Side-chain replacements in a minibinder against a Pseudomonadota phage protein

The starting design is a 63-residue, four-helix minibinder that rests against a phage protein from Pseudomonadota. All structures and binding effects described here come from computation, and none has been measured in the laboratory.

Target sequence: MAKVDFKKAKNITKAGAPVERDVKWSVEVTSENLEQLKSVTDNSNLSVGDQVELEGQVFVKRMSFKASRDASKAFEWDIDYEDVEKSKLKSVDSDQLQATQLLGTICEDAQGTPFFSSAQDVYDSDPSFIAALYQLADDVNNFMGKLVKKNSNETNSSVNSSSTESVAAPLKKQSKK

Starting design: SIQELLRKIRRAKNGEEAIEAMKEYVKEHGDKRVAELILEFKEKGLYNKSNILASVFYRLIQQ

Modelled complex:
Amino acid sequence: MAKVDFKKAKNITKAGAPVERDVKWSVEVTSENLEQLKSVTDNSNLSVGDQVELEGQVFVKRMSFKASRDASKAFEWDIDYEDVEKSKLKSVDSDQLQATQLLGTICEDAQGTPFFSSAQDVYDSDPSFIAALYQLADDVNNFMGKLVKKNSNETNSSVNSSSTESVAAPLKKQSKK
Amino acid sequence: SIQELLRKIRRAKNGEEAIEAMKEYVKEHGDKRVAELILEFKEKGLYNKSNILASVFYRLIQQ
């Protein structure tokens, strides 16, 4: 049996260093973002209605103990302290769950500086960007992103949905099934 | 065992497979036992396991 000297090998108990990942997402050109998108992409031929693929780099780390505890707060329980087996899982706030998972895993550098400052920053972000980031975080952490159904589906427009809707990982847009 | 269920869930190809694995476990052991186990993991500070199980369990009971 190998004895661990935590002074020398503290990294054995950590989730590991953040890993660089390419994130790709697409946005629709609107009259409001047209000029910025032309500049960012160096493409003067963009037109309103076009789809533009964007690419950037982030770092992804495994959830810490604290981050996992923060995420657990998205689960609402009716606890029976006399008989735990009578306790019920009442609801899951999917937006809070995804936001706390992103807060705990997406970094702007290899040192683990958080990319997002708050859950509100996640909520205010572009939904395609959030979905792409969540996939990257799920690849590293296995949050069960496979439970999230694509609700925006190819149909017309997605609608915002409340916290009880959990079928997509868009920024401010919720998908319902 | 609960560890086998966790393994099946983590290895599932899609959400439906994960939900089916939970469904089979619930048929064998009961949903009350599952709720107790999820809360036990949470109480012990094993939040990753608790969160995974709770997510899949919630999807099952919503069906």

Binder helix 3 lies against target Trp77, Val84 and Glu85. Helix 4 reaches target Phe65 to Phe75, the Leu89 to Val92 strand, Met144 and Leu147. Helices 1 and 2 and their connecting loop meet the target between Asn142 and Leu147. Each round makes replacements in the binder and is compared with the reference, the best design so far.

Round 1 tests p.Ala18Ser/p.Tyr58Pro. Ala18 grazes target Met144, while Tyr58 lies on the target strand at Leu89, Ser91 and Val92. Our model estimates that the pair greatly diminishes binding. No reliable pose emerges. Proline removes the aromatic ring and lacks the backbone NH a helix needs, making it the likelier cause.

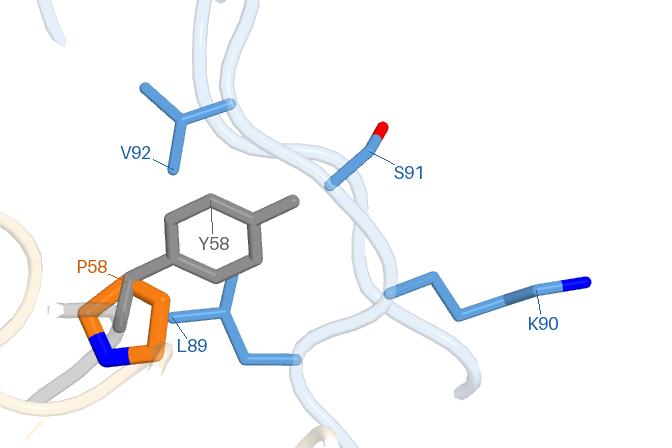
The p.Tyr58Pro replacement on the reference pose beside target Leu89 to Val92, with the old side chain gray, the new one orange and target residues blue. The close-ups each come from a single predicted structure, whose polar contacts are dashed; the discussion ignores those that don't recur across predictions.

Round 2 introduces p.Arg10Leu/p.Asn48Met. The Arg10 backbone hydrogen-bonds to target Asn142 and Lys146, and Asn48 brushes target Ser68. The model expects binding to fall sharply. It cannot place the binder with confidence, so the cost of making these two polar sites hydrophobic has no clear structural explanation.

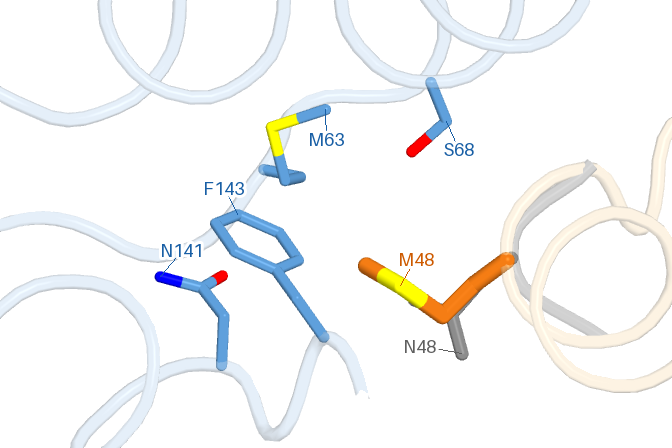
The p.Asn48Met replacement on the reference pose, near target Met63, Ser68, Asn141 and Phe143.

In round 3, p.Ile9Trp/p.Arg10His alters Arg10 and its neighbor, which packs against target Met144 and bonds through its backbone to target Lys146. The variant is predicted to perform far worse than the reference. The binder shifts, neither new residue keeps a stable contact, and binder Ala12, Ile19 and Ile52 lose their partners. Tryptophan may be too bulky here.

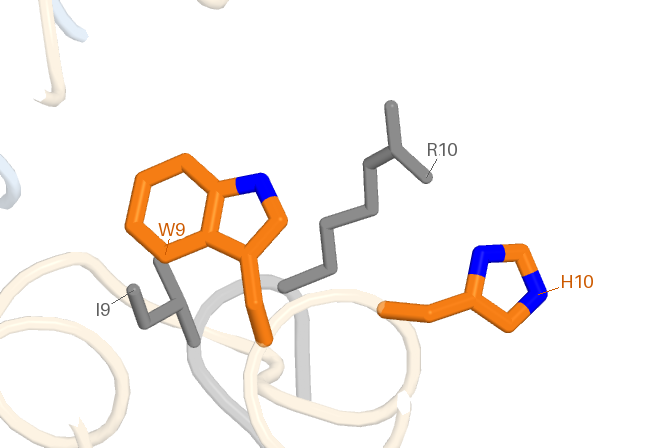
The p.Ile9Trp/p.Arg10His replacements with the old binder on the new pose, and no target residue close enough to draw.

Round 4 examines p.Asn14Tyr/p.Ala54Met. Loop residue Asn14 skims target Lys146, and Ala54 sits against target Phe75. Our model estimates a large loss of binding. The pose is uncertain, but a longer side chain at 54 could plausibly crowd the target's ring.

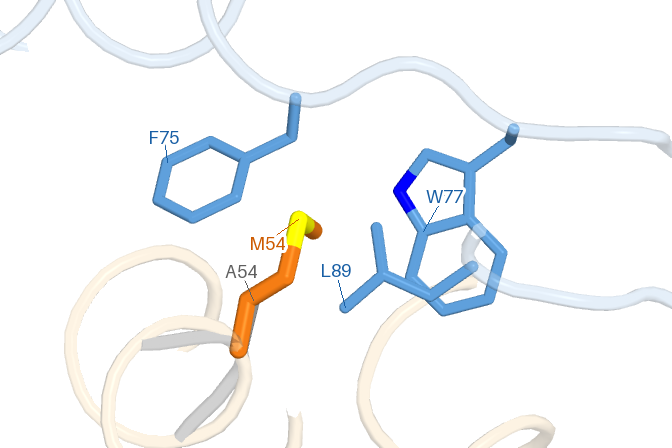
The p.Ala54Met replacement on the reference pose, near target Phe75, Trp77 and Leu89.

Round 5 applies p.Arg10His/p.Lys32Gln, changing the residue bonded to target Asn142 and Lys146 and a lysine resting on target Glu85. The model expects binding to fall. His10 bonds only to Asn142, while Gln32 still touches Glu85. Removing positive charge beside that glutamate may contribute.

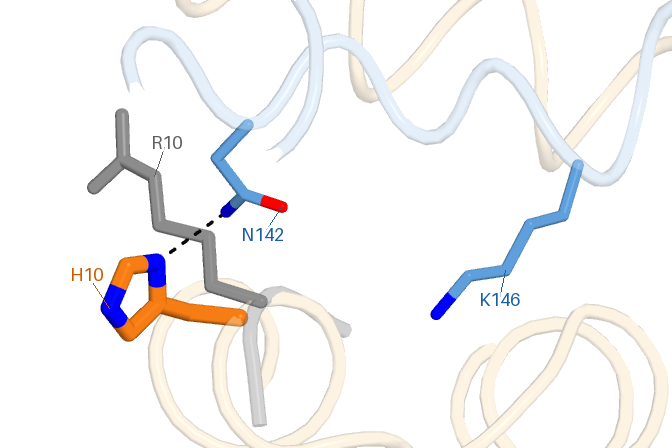
The p.Arg10His replacement beside target Asn142 and Lys146.

Round 6 tests p.Lys42Tyr/p.Tyr58Leu. Lys42 lightly touches target Ser72 and Trp77, and Tyr58 covers the target strand. Predicted performance is far below the reference, with no dependable pose. Leucine may cover the strand less well than a flat ring, although Tyr42 could also be responsible.

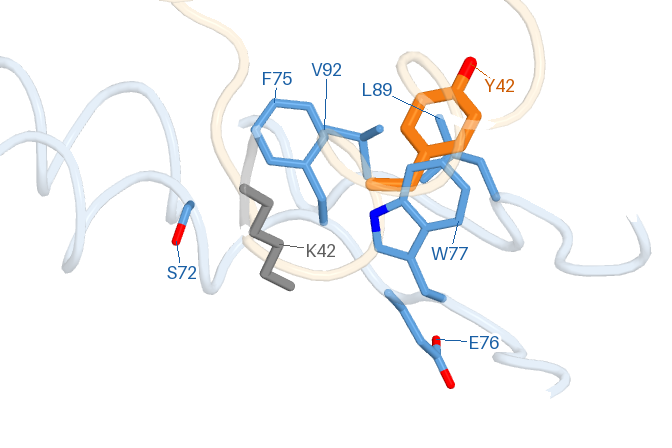
The p.Lys42Tyr replacement on the reference pose, near target Ser72, Phe75 and Trp77.

In round 7, p.Leu39Arg/p.Arg59Gln replaces a leucine packed on target Trp77 and Val84 and an arginine that lies along target Leu147 and bonds to its backbone. Our model estimates that binding is greatly diminished. The complex is not confidently resolved. Arg39 would bring charge onto a nonpolar patch, and Gln59 may fall short of arginine's reach.

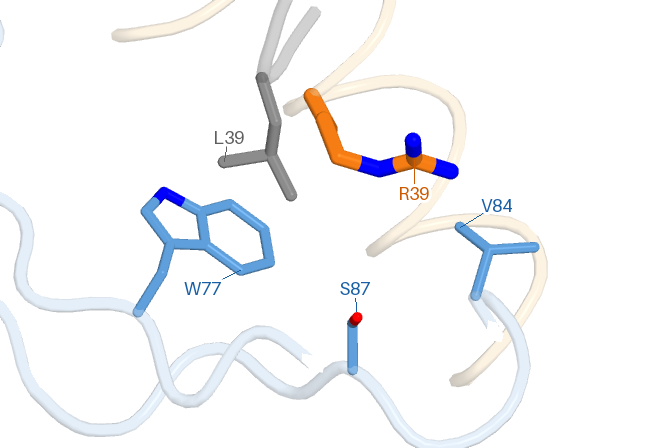
The p.Leu39Arg replacement near target Trp77, Val84 and Ser87.

Round 8 introduces p.Ala18Leu/p.Asn51Trp. Ala18 is at the edge of target Met144, while Asn51 bonds to the backbone of target Ser68 and contacts Ser72 and Phe75. The model expects a steep fall in binding. No convincing pose remains, perhaps because tryptophan cannot reproduce a compact polar contact.

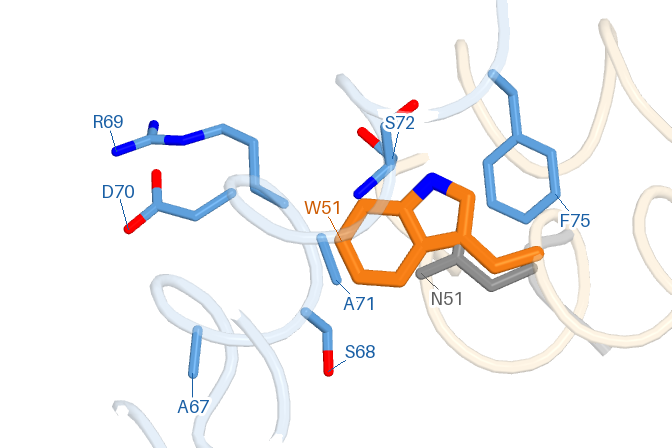
The p.Asn51Trp replacement on the reference pose, beside target Ala67 to Ser72 and Phe75.

Round 9 examines p.Ile52Trp/p.Arg59Leu, at residues resting on target Met144 and Leu147, respectively. The variant is predicted to perform far worse than the reference. In a shifted pose, Trp52 packs and hydrogen-bonds with target Asn142, Leu59 scarcely reaches Leu147, and binder Arg10, Ala12 and Ile19 lose contacts. The new ring may displace the binder, and leucine's side chain cannot donate a hydrogen bond.

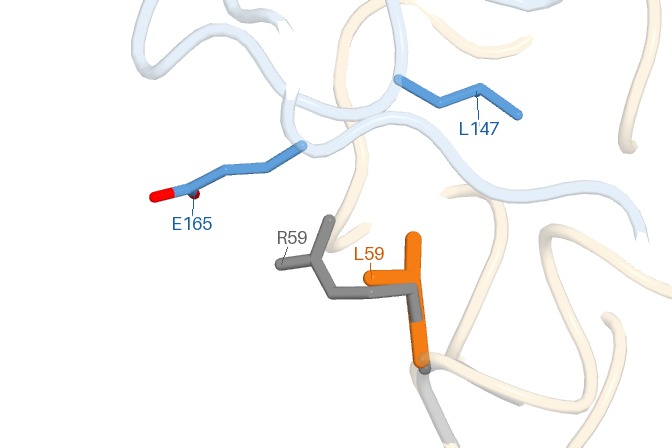
The p.Arg59Leu replacement with the old binder on the new pose, near target Leu147 and Glu165.

Round 10 applies p.Arg11Met/p.Val56Met. Arg11 grazes target Lys146, and Val56 packs against target Leu147. Our model estimates that binding diminishes. The pose moves, neither methionine holds a contact, and binder Arg10 loses its bond to target Asn142. Compact valine may fit beside Leu147 better than a long, flexible chain.

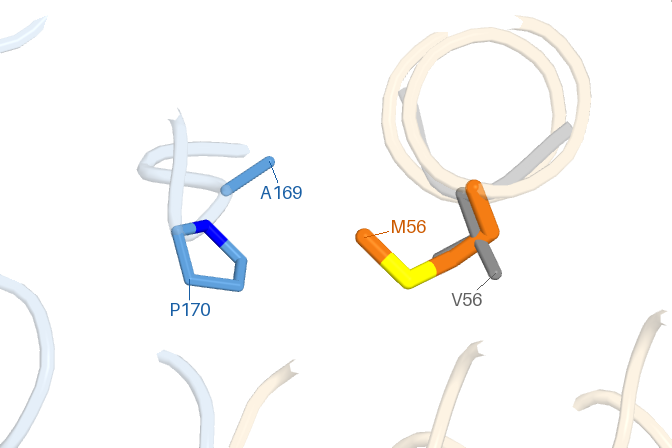
The p.Val56Met replacement with the old binder on the new pose, near target Ala169 and Pro170.

Round 11 tests p.Glu36Arg/p.Lys42Arg. Glu36 touches target Val84 and Glu85, placing two negative charges together, and Lys42 brushes target Ser72 and Trp77. The model expects binding to rise. Arg36 keeps the packing and forms a salt bridge with Glu85, Arg42 only skims target Phe75 and Trp77, and binder Arg10 loses its Asn142 bond. Turning repulsion into attraction is the likely benefit, though neither replacement is tested alone. Both enter the reference.

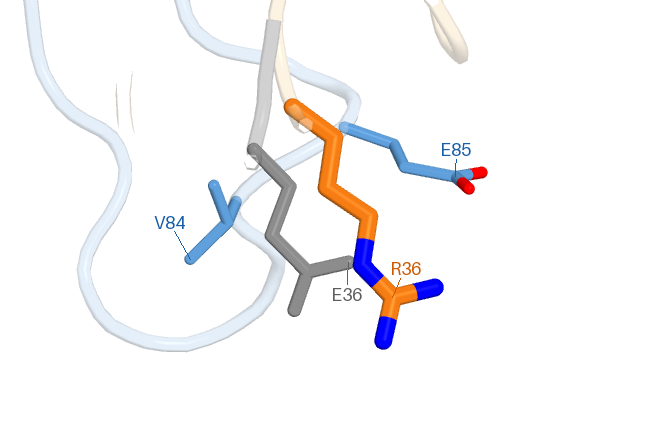
The p.Glu36Arg replacement beside target Val84 and Glu85.

In round 12, p.Ile19Val/p.Ala54Gln changes residues packed on target Leu147 and Phe75, respectively. The variant is predicted to perform worse than the reference. Val19 loses contact, while Gln54 stays on Phe75 and bonds to target Trp77, and binder Arg42 bonds to the target Ser72 backbone. The added bonds may not repay the cost of fitting a larger, polar residue among aromatic rings.

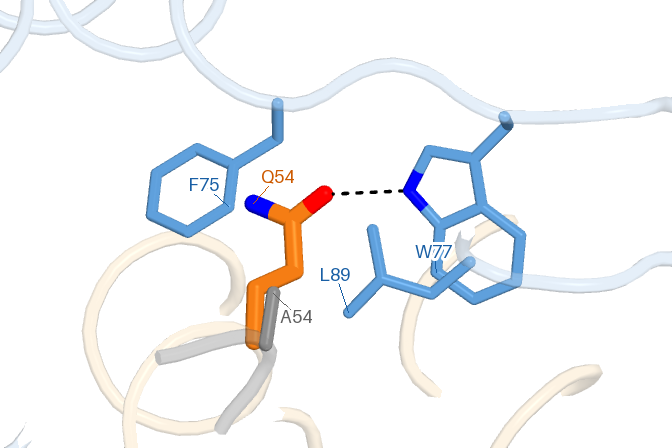
The p.Ala54Gln replacement near target Phe75, Trp77 and Leu89.

Round 13 introduces p.Asn14Thr/p.Ala18Tyr, at residues marginally touching target Lys146 and Met144, respectively. Our model estimates weaker binding. Thr14 makes no lasting contact, while Tyr18 packs on target Asn142 and Met144 and bonds to Asn142. Binder Ile9, Arg10 and Ala12 lose their backbone bonds to Lys146, suggesting that the ring disturbs this target loop.

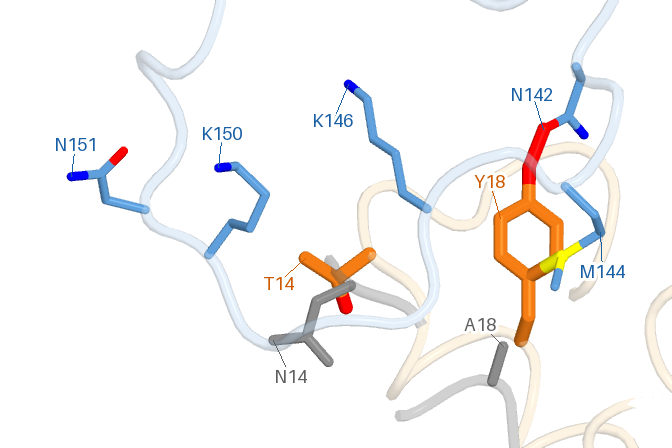
The p.Asn14Thr/p.Ala18Tyr replacements near target Asn142, Met144 and Lys146.

Round 14 examines p.Ile38Arg/p.Ile61Val. Ile38 lies against target Trp77, and Ile61 just reaches target Leu89. The model expects binding to fall sharply. No pose is trustworthy, but putting charge into the hydrophobic contact with Trp77 seems more disruptive than trimming a peripheral methyl group.

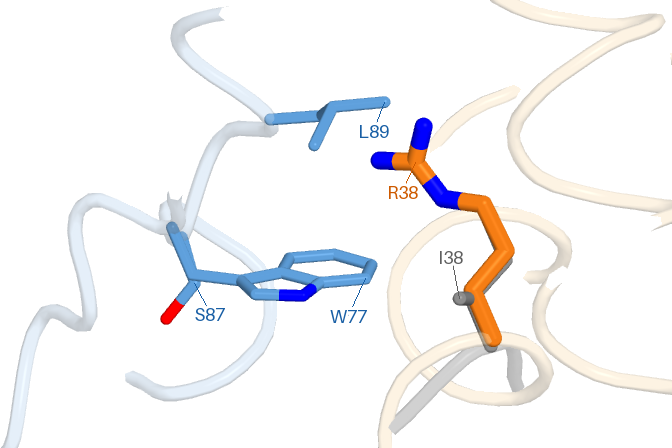
The p.Ile38Arg replacement near target Trp77, Ser87 and Leu89.

Round 15 applies p.Glu16Met/p.Ile19Thr. Glu16 has no persistent target partner, and Ile19 touches target Leu147. The variant is predicted to perform on par with the reference, which is retained. Neither new residue holds a contact. Binder Arg10 regains its bond to target Asn142, and Ile9 loses its bond to Lys146. The Ile19 contact thus appears dispensable, pointing toward Gln54 as the liability in round 12.

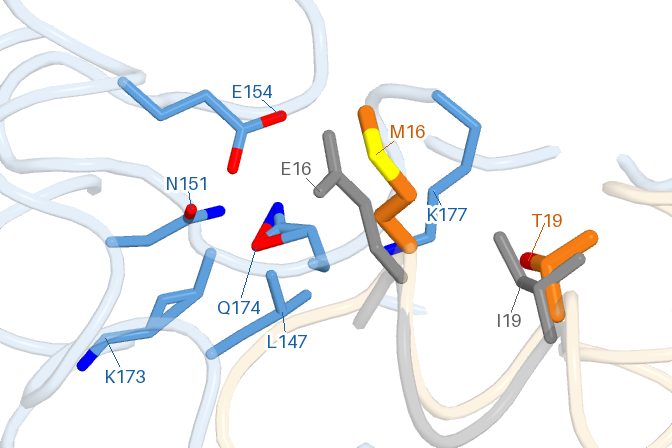
The p.Glu16Met/p.Ile19Thr replacements, with target residues including Leu147, Asn151 and Glu154.

Round 16 tests p.Ala54Lys/p.Arg59Lys, at the contacts with target Phe75 and Leu147, respectively. Our model estimates that binding is greatly diminished, and the binder's placement is unreliable. Lys54 may crowd the aromatic patch, while Lys59 preserves charge but lacks arginine's broad hydrogen-bonding group.

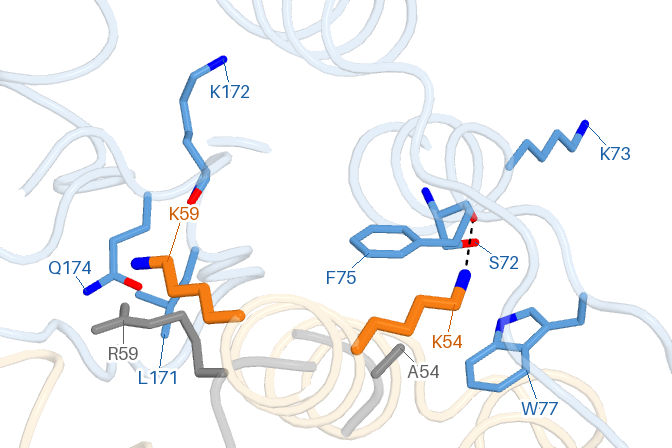
The p.Ala54Lys/p.Arg59Lys replacements on the reference pose, with target residues including Ser72, Phe75 and Trp77.

In round 17, p.Ser55Leu/p.Tyr58Trp changes a serine in slight contact with target Phe75, Leu97 and Leu147, and the tyrosine on the target strand. The model expects binding to rise. Leu55 packs against target Phe75, Met144, Leu147 and Val148, and Trp58 spans Leu89 to Val92, now including Lys90. Binder Arg59 gains a bond to the target Val148 backbone and Arg10 regains Asn142, while Ile9, Arg10 and Gly15 lose their Lys146 bonds. Together, the larger side chains probably fill underused hydrophobic space. Both join the reference.

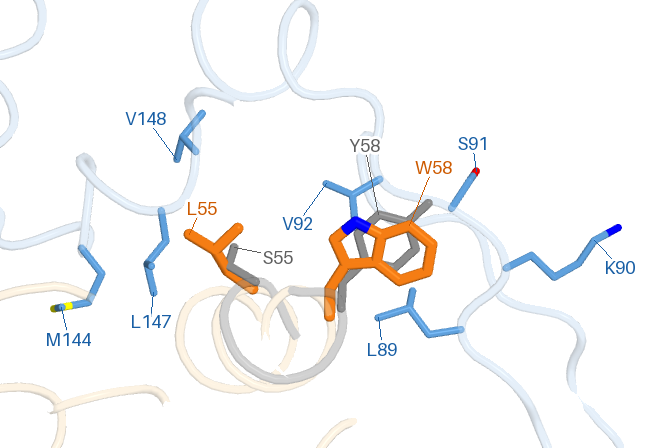
The p.Ser55Leu/p.Tyr58Trp replacements near target Leu89 to Val92, Met144, Leu147 and Val148.

Round 18 introduces p.Asn51Val/p.Arg59Glu. Asn51 bonds to the target backbone at Ser68, and Arg59 does so at Leu147 and Val148. The variant is predicted to perform far worse than the reference. The binder adopts a different pose, with Val51 grazing target Phe65 and Glu59 forming a salt bridge with target Arg69. Neither side chain can donate the original hydrogen bonds, which probably help position helix 4.

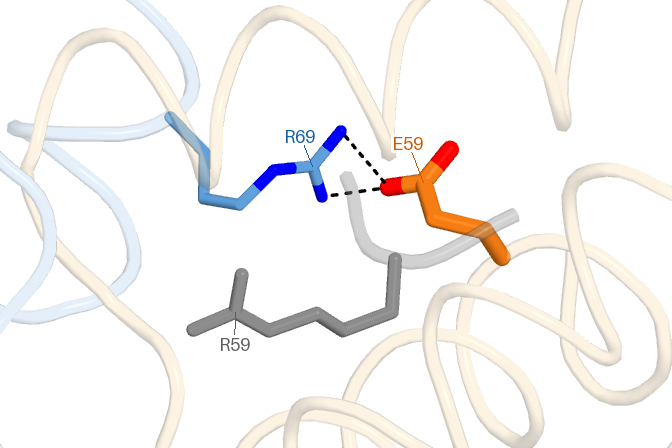
The p.Asn51Val/p.Arg59Glu variant at position 59, with the old binder on the new pose, beside target Arg69.

The best design is that of round 17, carrying p.Glu36Arg/p.Lys42Arg/p.Ser55Leu/p.Tyr58Trp. It is predicted to bind far better than the starting design, and its interface is modelled with confidence.

Final design: SIQELLRKIRRAKNGEEAIEAMKEYVKEHGDKRVARLILEFREKGLYNKSNILALVFWRLIQQ

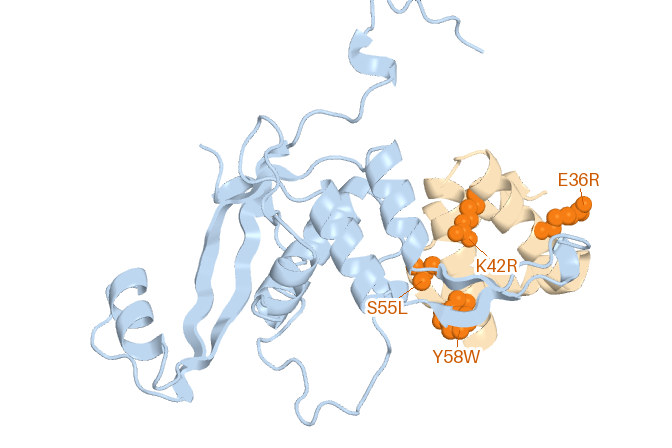
The final complex, with the target pale blue, the binder pale orange and side chains that differ from the start as orange spheres.

The predictions favor an interface carried by binder helices 3 and 4, although paired replacements leave individual contributions uncertain. Helix 3 is best served by hydrophobic Ile38 and Leu39 against target Trp77, and positive Lys32 and Arg36 beside target Glu85. Helix 4 favors small Ala54 against target Phe75, aliphatic Ile52, Leu55 and Val56 toward target Met144 and Leu147, and a broad aromatic at 58 over the target strand. Asn51 and Arg59 supply hydrogen bonds to the target backbone, and every variant replacing either fares far worse in the model. The predictions argue against proline in helix 4, charge at 38 or 39, negative charge beside target Glu85, added bulk at 9, 18, 52 or 54, and new polar contacts gained at the expense of the existing fit.